# Mutating a minibinder against a STAS/SEC14 domain-containing protein

The starting design is a 74-residue, three-helix minibinder that rests against a largely helical surface of a STAS/SEC14 domain-containing protein from Flavobacteriaceae.

Target: MVSSFSVENKKDHLVIIVEGNYDYWEFLEYPQQILNTCKEHDCDKVLVDLSSVKSEEIALIELFFLGEKIAKILGKKIMLALIWKRESLSDFLVDVATNRSARLKVFDTVKRAEYWLLHQY

Starting binder: HLSKKEQEKLNALVEKIADPILKEAGRIYKNGDSEEDDIRYDELAAQAMALLRAVKNNKDAKRVVDKVFQKYFL

Folding the sequences together gives this model.
């Protein structure tokens, strides 16, 4: 296992912390795991903290397929806030997913992410 | 551990494999509108993912796949 995936239920949203190394093939499974976890906790809002994930280089084709997977699996069902300090890469990922109707936004702080998740109309 | 010449040969082979896959996947991505197109796109995406897996430990070859992707999708 290259990375770990831990879950905290904060009633109004879930917090998922990912630690370890980026692996494209492992990360492709995370949208389904997020959906399953959200169903299990009867929650449709999730913060996923990627700030501790280590990576050297992520190809645009990888981000493209990840964005497609996020949109396909989570779609409009789950509001997803990501904590990720890779601004250029996060913009591309968000564009791919939201062009396919995903409810996804990226933040550099937990505070801003939780505000967005809890104050949507 | 590859010489420059061996790397260039690998890059050319990878491009030769990637180009028709990503060209057709990109065409369907931009223009596809049928269930048959969706099925074909999924098959081509799986082939592109298999190529990515085959080259995951070679940064230059991975960049070749990514460059071909950008050519046809972006």

The binder's second helix lies across target Trp25, Ile61 and Phe65. Its third covers target Leu60, Ile61 and Phe64 and forms salt bridges with Glu57 and Glu62, while its first adds Tyr29 against target Phe64.

All complexes here are modeled, and all binding outcomes are predicted rather than measured. Each round mutates the best binder so far, called the template.

## Round 1: p.Arg63Met/p.Phe73Tyr/p.Leu74Ala

In the third helix, Arg63 pairs with target Glu57 and Phe73 touches target Phe64; terminal Leu74 meets target Phe92. Could you tell me whether this variant loses or gains affinity?

Prediction: It loses a great deal. Tyr73 still touches target Phe64, but Met63 and Ala74 make no lasting contact. Giving up both a salt bridge and a hydrophobic contact probably contributes.

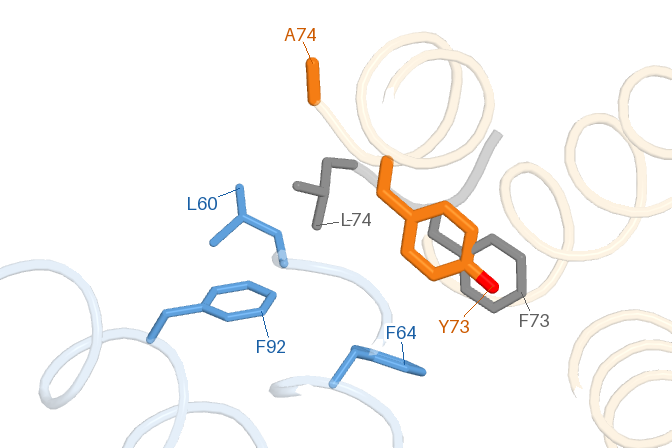
Mutations p.Phe73Tyr/p.Leu74Ala, with old side chains gray, new ones orange, and target Leu60, Phe64 and Phe92 blue. These views use one predicted model apiece and draw its polar contacts as dashes; only those that persist from model to model count as bonds in the text.

## Round 2: p.Ile28Leu/p.Ala45Lys/p.Arg53Lys

Ile28, in the first helix, has no stable target contact. In the second, Ala45 touches target Phe65 and Arg53 touches target Trp25. Does binding go up, go down or stay flat?

Prediction: Up, and this becomes the template. Lys45 keeps target Phe65 and adds a salt bridge to target Glu68, while Leu28 and Lys53 behave like their predecessors. Lysine's long, charged side chain may suit this spot, though its contribution is not isolated.

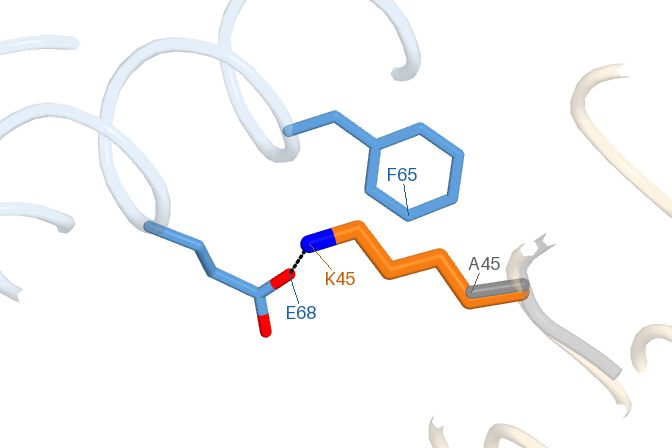
Mutation p.Ala45Lys beside target Phe65 and Glu68.

## Round 3: p.Ala25Met/p.Gln47Met

Neither Ala25 in the first helix nor Gln47 in the second consistently reaches the target. Should two methionines here go into affinity maturation?

Prediction: Yes; they seem to boost binding, and both join the template. Met25 reaches target Phe65, binder Phe69 gains target Phe92, and Met47 finds no partner. The longer side chain at 25 plausibly fills space that alanine leaves empty.

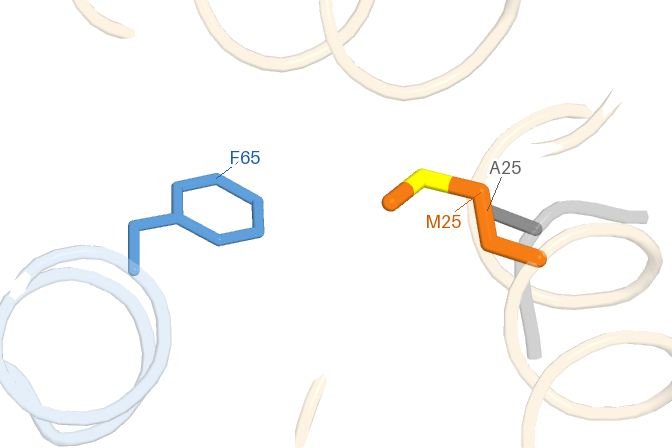
Mutation p.Ala25Met beside target Phe65.

## Round 4: p.Asp66Met/p.Gln70Phe

In the third helix, Asp66 nestles against target Ala59, Leu60 and Ile61, hydrogen-bonding to the backbone of the latter two. Gln70 touches target Leu60. Is binding lost with these hydrophobic replacements?

Prediction: Yes, it declines sharply, and the binder cannot be placed reliably. Aspartate probably caps the exposed backbone at the start of a target helix, a job methionine does poorly, although bulky Phe70 may also interfere.

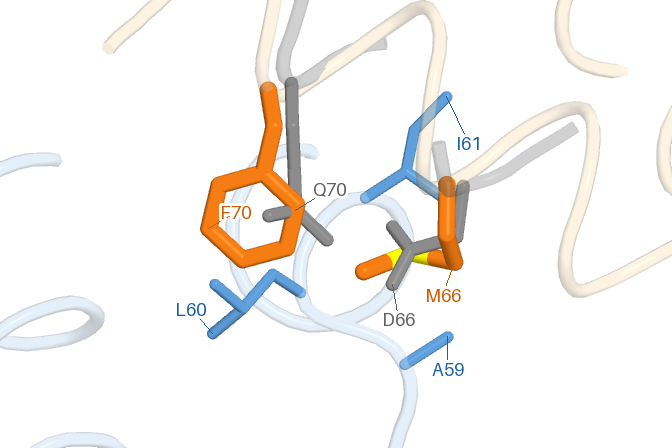
Mutations p.Asp66Met/p.Gln70Phe with target Ala59, Leu60 and Ile61.

## Round 5: p.Met49Glu/p.Phe69Leu

Met49, in the second helix, lies against target Trp25 and Phe65. Phe69, in the third, spans target Leu60, Ile61, Phe64 and Phe92. How does this variant stack up against the template?

Prediction: Far behind it. Glu49 keeps methionine's partners and hydrogen-bonds to target Tyr24, and binder Val65 gains target Ile61. However, Leu69 misses target Phe64 and Phe92. Lost aromatic packing is a likely cost, as may be a charge among rings at 49.

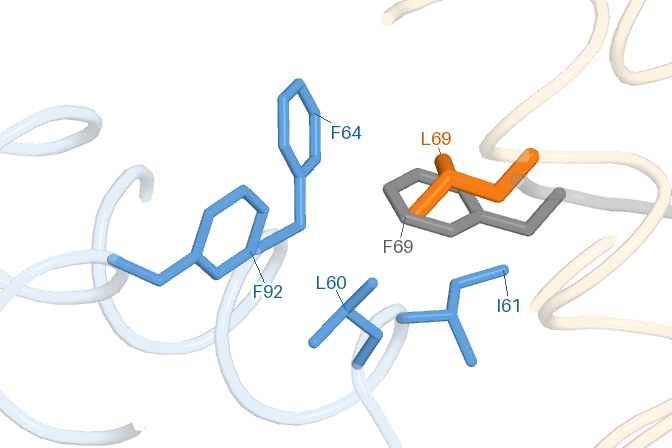
Mutation p.Phe69Leu with target Leu60, Ile61, Phe64 and Phe92.

## Round 6: p.Lys45Glu/p.Lys59Pro/p.Asp60Glu

Lys45 engages target Phe65 and Glu68. In the third helix, Lys59 pairs with target Glu56, while Asp60 has no regular partner. Are these mutations likely to harm binding?

Prediction: Yes, likely harmful. Both salt bridges vanish, Glu45 sits near the like-charged target Glu68, and Glu60 remains unengaged. Binder Tyr41, Ala48 and Met49 also lose packing contacts. Proline may disturb the helix, so the charge reversal cannot be singled out.

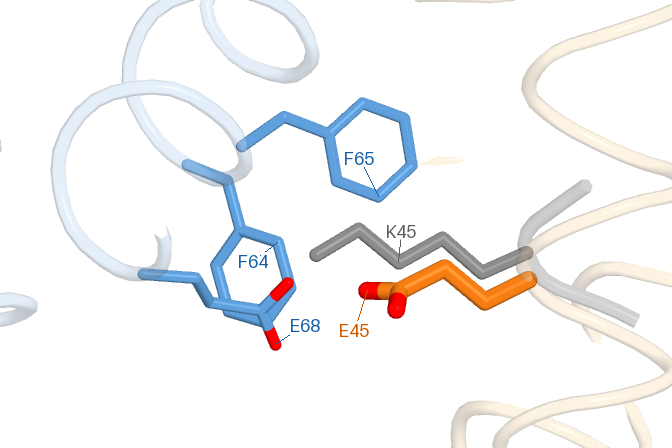
Mutation p.Lys45Glu with target Phe64, Phe65 and Glu68.

## Round 7: p.Gln70Arg/p.Phe73Leu

Late in the third helix, Gln70 touches target Leu60 and Phe73 touches target Phe64. Would you say this variant gains or loses affinity?

Prediction: It loses affinity. Both replacements keep their partners, so the contacts alone do not explain it. Leucine may be an imperfect substitute for ring-against-ring packing.

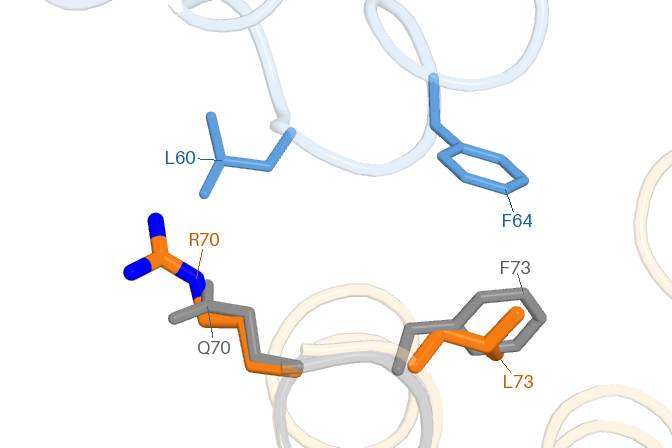
Mutations p.Gln70Arg/p.Phe73Leu beside target Leu60 and Phe64.

## Round 8: p.Lys45Ile/p.Phe73Ile

Isoleucine replaces both Lys45, which engages target Phe65 and Glu68, and Phe73, which meets target Phe64. Up, down or flat: how does binding respond?

Prediction: Down. The isoleucines still touch those rings, but the salt bridge goes and binder Met49 loses target Trp25. These branched side chains may fit less well, and either could be responsible.

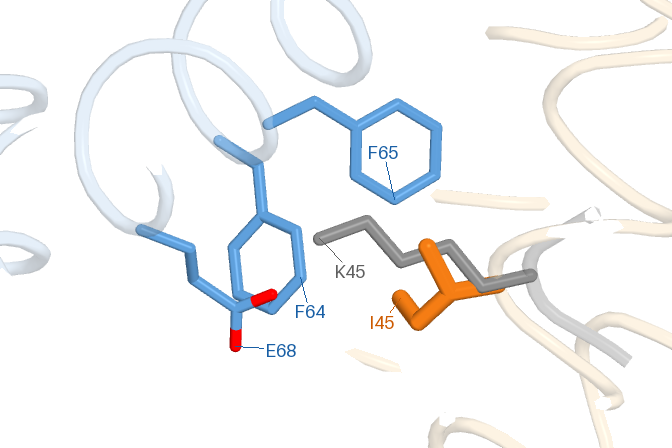
Mutation p.Lys45Ile with target Phe64, Phe65 and Glu68.

## Round 9: p.His1Met/p.Met49Gln

Terminal His1 has no settled target contact, while Met49 rests on target Trp25 and Phe65. Does this pair of mutations belong in affinity maturation?

Prediction: Yes; it seems to improve binding and enters the template. Gln49 keeps both rings and adds packing and a hydrogen bond with target Tyr24. Met1 stays unengaged, so the neutral amide, able to lie against rings while making a polar contact, is the likelier contributor.

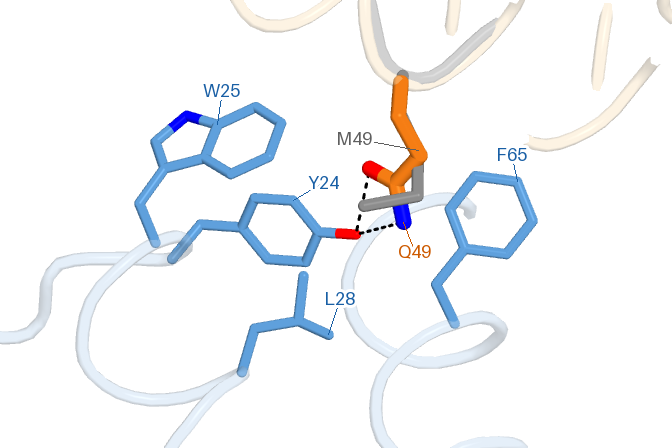
Mutation p.Met49Gln with target Tyr24, Trp25, Leu28 and Phe65.

## Round 10: p.Glu35Leu/p.Lys45Met/p.Gln49Leu

Along the second helix, Glu35 has no lasting target contact, Lys45 pairs with target Glu68, and Gln49 hydrogen-bonds to target Tyr24. Is binding lost when all three become hydrophobic?

Prediction: Yes, it falls steeply. Met45 and Leu49 retain the contacts with target rings but lose the salt bridge and hydrogen bond; Leu35 adds no contact. Hydrophobic packing alone seems not to compensate for the combined changes.

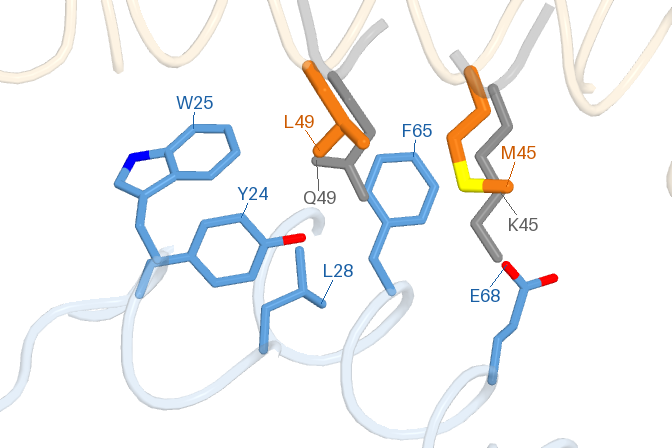
Mutations p.Lys45Met/p.Gln49Leu with target Tyr24, Trp25, Phe65 and Glu68.

## Round 11: p.Lys45Arg/p.Lys53Leu

Lys45 meets target Phe65 and Glu68, and Lys53 leans on target Trp25. How does this variant compare with the template on binding?

Prediction: Roughly level, so the template stays. Arg45 preserves both interactions, and Leu53 still meets target Trp25. Position 53 apparently needs a hydrocarbon surface more than a charge.

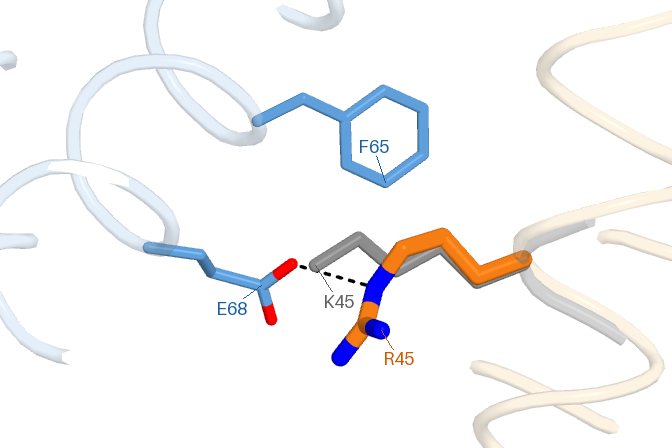
Mutation p.Lys45Arg beside target Phe65 and Glu68.

## Round 12: p.Lys53Trp/p.Phe69Asp

Lys53 touches target Trp25, and Phe69 sits among target Leu60, Ile61, Phe64 and Phe92. Is this pair of mutations likely to be harmful?

Prediction: Yes, likely very harmful. Trp53 keeps its partner, but Asp69 disengages and the binder shifts. Binder Met25 moves from target Phe65 to Phe64, which binder Leu22 gains and Tyr29 loses, and binder Tyr41 switches its hydrogen bond from target Glu68 to Arg100. A small, charged side chain is probably unsuited to this hydrophobic patch.

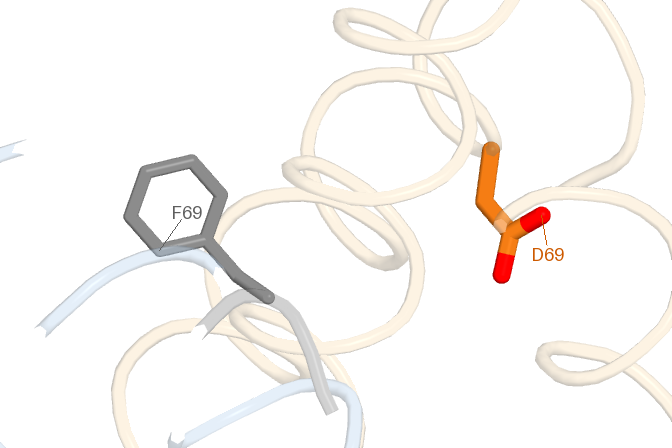
Mutation p.Phe69Asp, with the old binder laid onto the new pose and no target residue near enough to draw.

## Round 13: p.Lys45Glu/p.Gln70Arg

Lys45 engages target Phe65 and Glu68, while Gln70 touches target Leu60. Could you say whether these charge changes gain or lose affinity?

Prediction: Neither, and the template stays. Both replacements keep their hydrophobic partners, but Glu45 lies near target Glu68, and packing is lost between binder Tyr41 and target Glu68 and between binder Gln49 and target Tyr24. The contacts do not explain this tolerance, which suggests that the salt bridge is dispensable here.

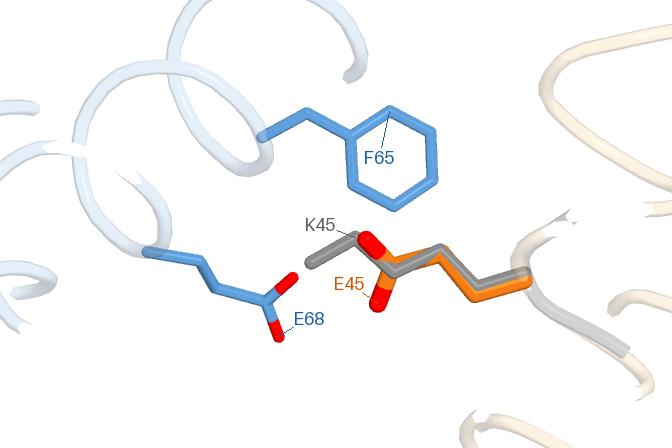
Mutation p.Lys45Glu beside target Phe65 and Glu68.

## Round 14: p.Lys53Ile/p.Phe69Ile

Isoleucine replaces Lys53, beside target Trp25, and Phe69, amid target Leu60, Ile61, Phe64 and Phe92. Is binding up, down or flat?

Prediction: Far down. No trustworthy arrangement emerges, so new contacts cannot be read. Since leucine is tolerated at 53, removal of the ring at 69 is the stronger suspect.

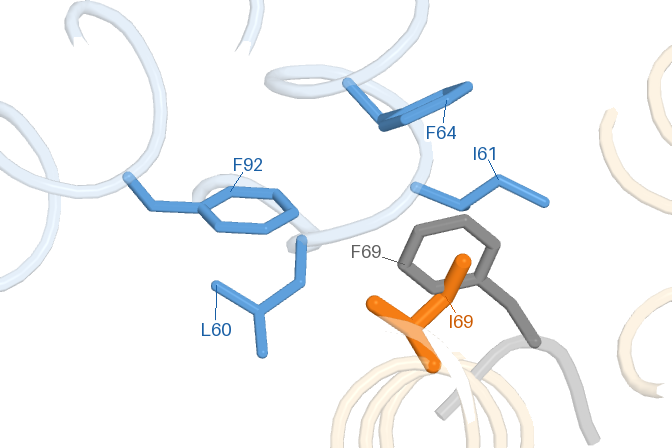
Mutation p.Phe69Ile with target Leu60, Ile61, Phe64 and Phe92.

## Round 15: p.Tyr41Arg/p.Lys53Phe

In the second helix, Tyr41 rests against and hydrogen-bonds to target Glu68, and Lys53 touches target Trp25. Should these mutations go into affinity maturation?

Prediction: Optional; binding seems unaffected, and the template stays. Phe53 keeps target Trp25, while Arg41 finds no stable partner despite its positive charge. Binder Tyr29 takes over both interactions with target Glu68, which may offset the loss.

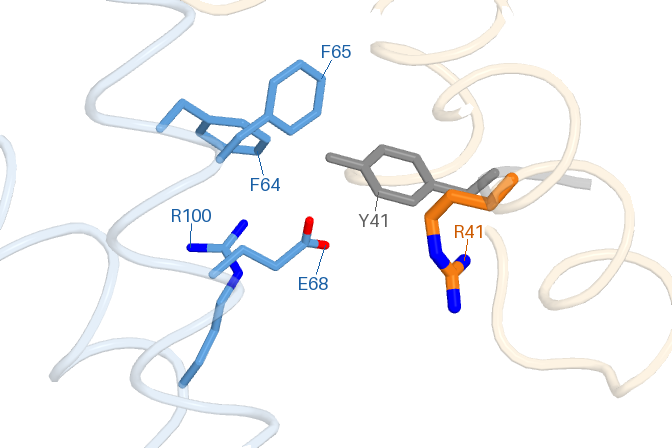
Mutation p.Tyr41Arg with target Phe64, Phe65, Glu68 and Arg100.

## Round 16: p.Asp66Glu/p.Phe73Ile

Asp66 hydrogen-bonds to the backbone of target Leu60 and Ile61, and Phe73 meets target Phe64. Is binding lost with these mutations?

Prediction: Yes, it declines greatly. Glu66 keeps the hydrogen bonds and Ile73 keeps its partner. However, binder Glu66 and Leu22 no longer pack against target Ile61, binder Arg63 loses target Glu57, and binder Phe69 loses target Phe92. Glutamate's extra length may nudge the binder out of register, compounding the missing ring at 73.

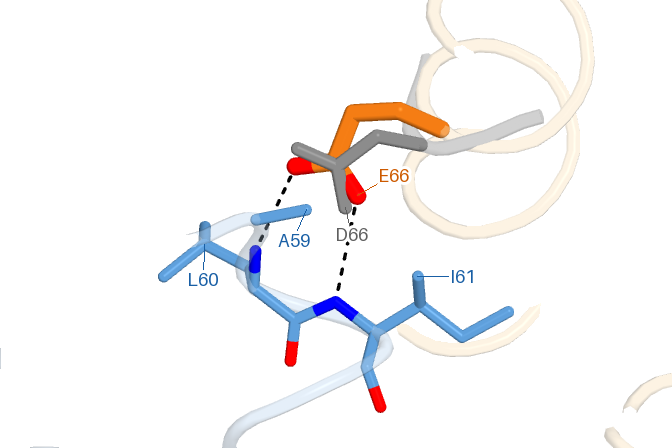
Mutation p.Asp66Glu beside target Ala59, Leu60 and Ile61.

## Round 17: p.Ala48Val/p.Leu52Ile

In the second helix, Ala48 touches target Phe65, and Leu52 meets target Trp25, Ile61 and Phe65. How does this variant stack up against the template?

Prediction: About level, and it is not adopted. Both positions keep their partners and Ile52 adds target Tyr24. Meanwhile, binder Lys62 loses its salt bridge to target Glu62, and binder Asp66 loses packing with target Ile61. Gains and losses may cancel.

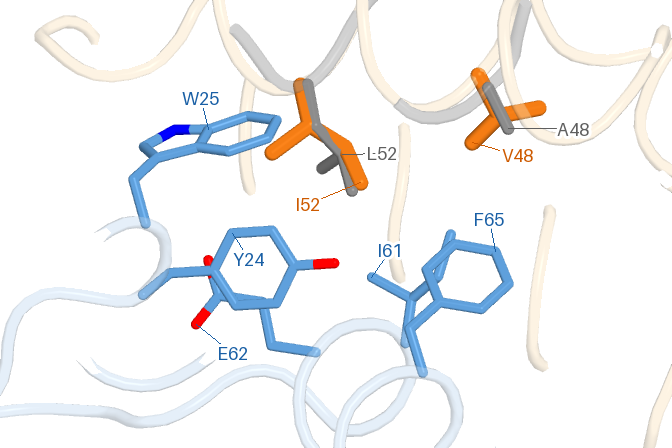
Mutations p.Ala48Val/p.Leu52Ile with target Tyr24, Trp25, Ile61, Glu62 and Phe65.

## The final design

The best design carries p.His1Met/p.Ala25Met/p.Ile28Leu/p.Ala45Lys/p.Gln47Met/p.Met49Gln/p.Arg53Lys, from rounds 2, 3 and 9. It is predicted to bind far better than the start, with a confidently modeled interface.

Final binder: MLSKKEQEKLNALVEKIADPILKEMGRLYKNGDSEEDDIRYDELKAMAQALLKAVKNNKDAKRVVDKVFQKYFL

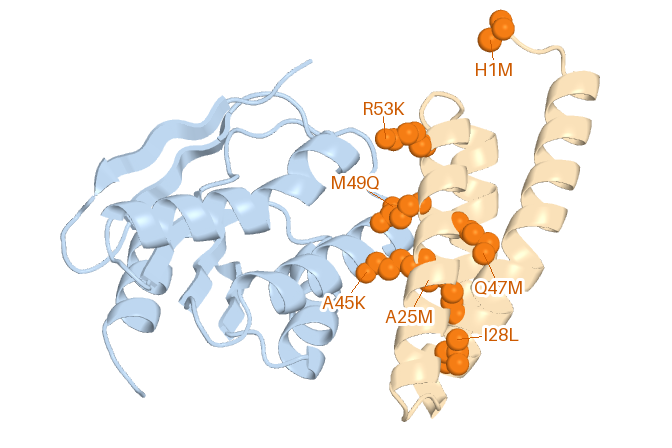
The final complex, with the target pale blue, the binder pale orange, and side chains that differ from the start as orange spheres.

## What this target wants from a binder

Because mutations always come in groups here, individual preferences are inferences. On the binder's third helix, the predictions favor a short carboxylate, Asp66, against the backbone of target Leu60 and Ile61, and phenylalanines at 69 and 73 over the hydrophobic patch around target Phe64. They also favor keeping Leu74 against target Phe92, and basic residues facing target Glu56 and Glu57.

Around target Tyr24, Trp25 and Phe65, they favor long side chains: Met25 for packing, Gln49 for packing plus a hydrogen bond, and lysine or arginine at 45, although its salt bridge appears dispensable in one combination. Binder positions 41 and 53 look more permissive, and 48 and 52 accept modest hydrophobic swaps.

The predictions argue against lengthening Asp66 or making it hydrophobic, removing the ring at 69 or 73, and stripping the polar groups from 45 and 49 together.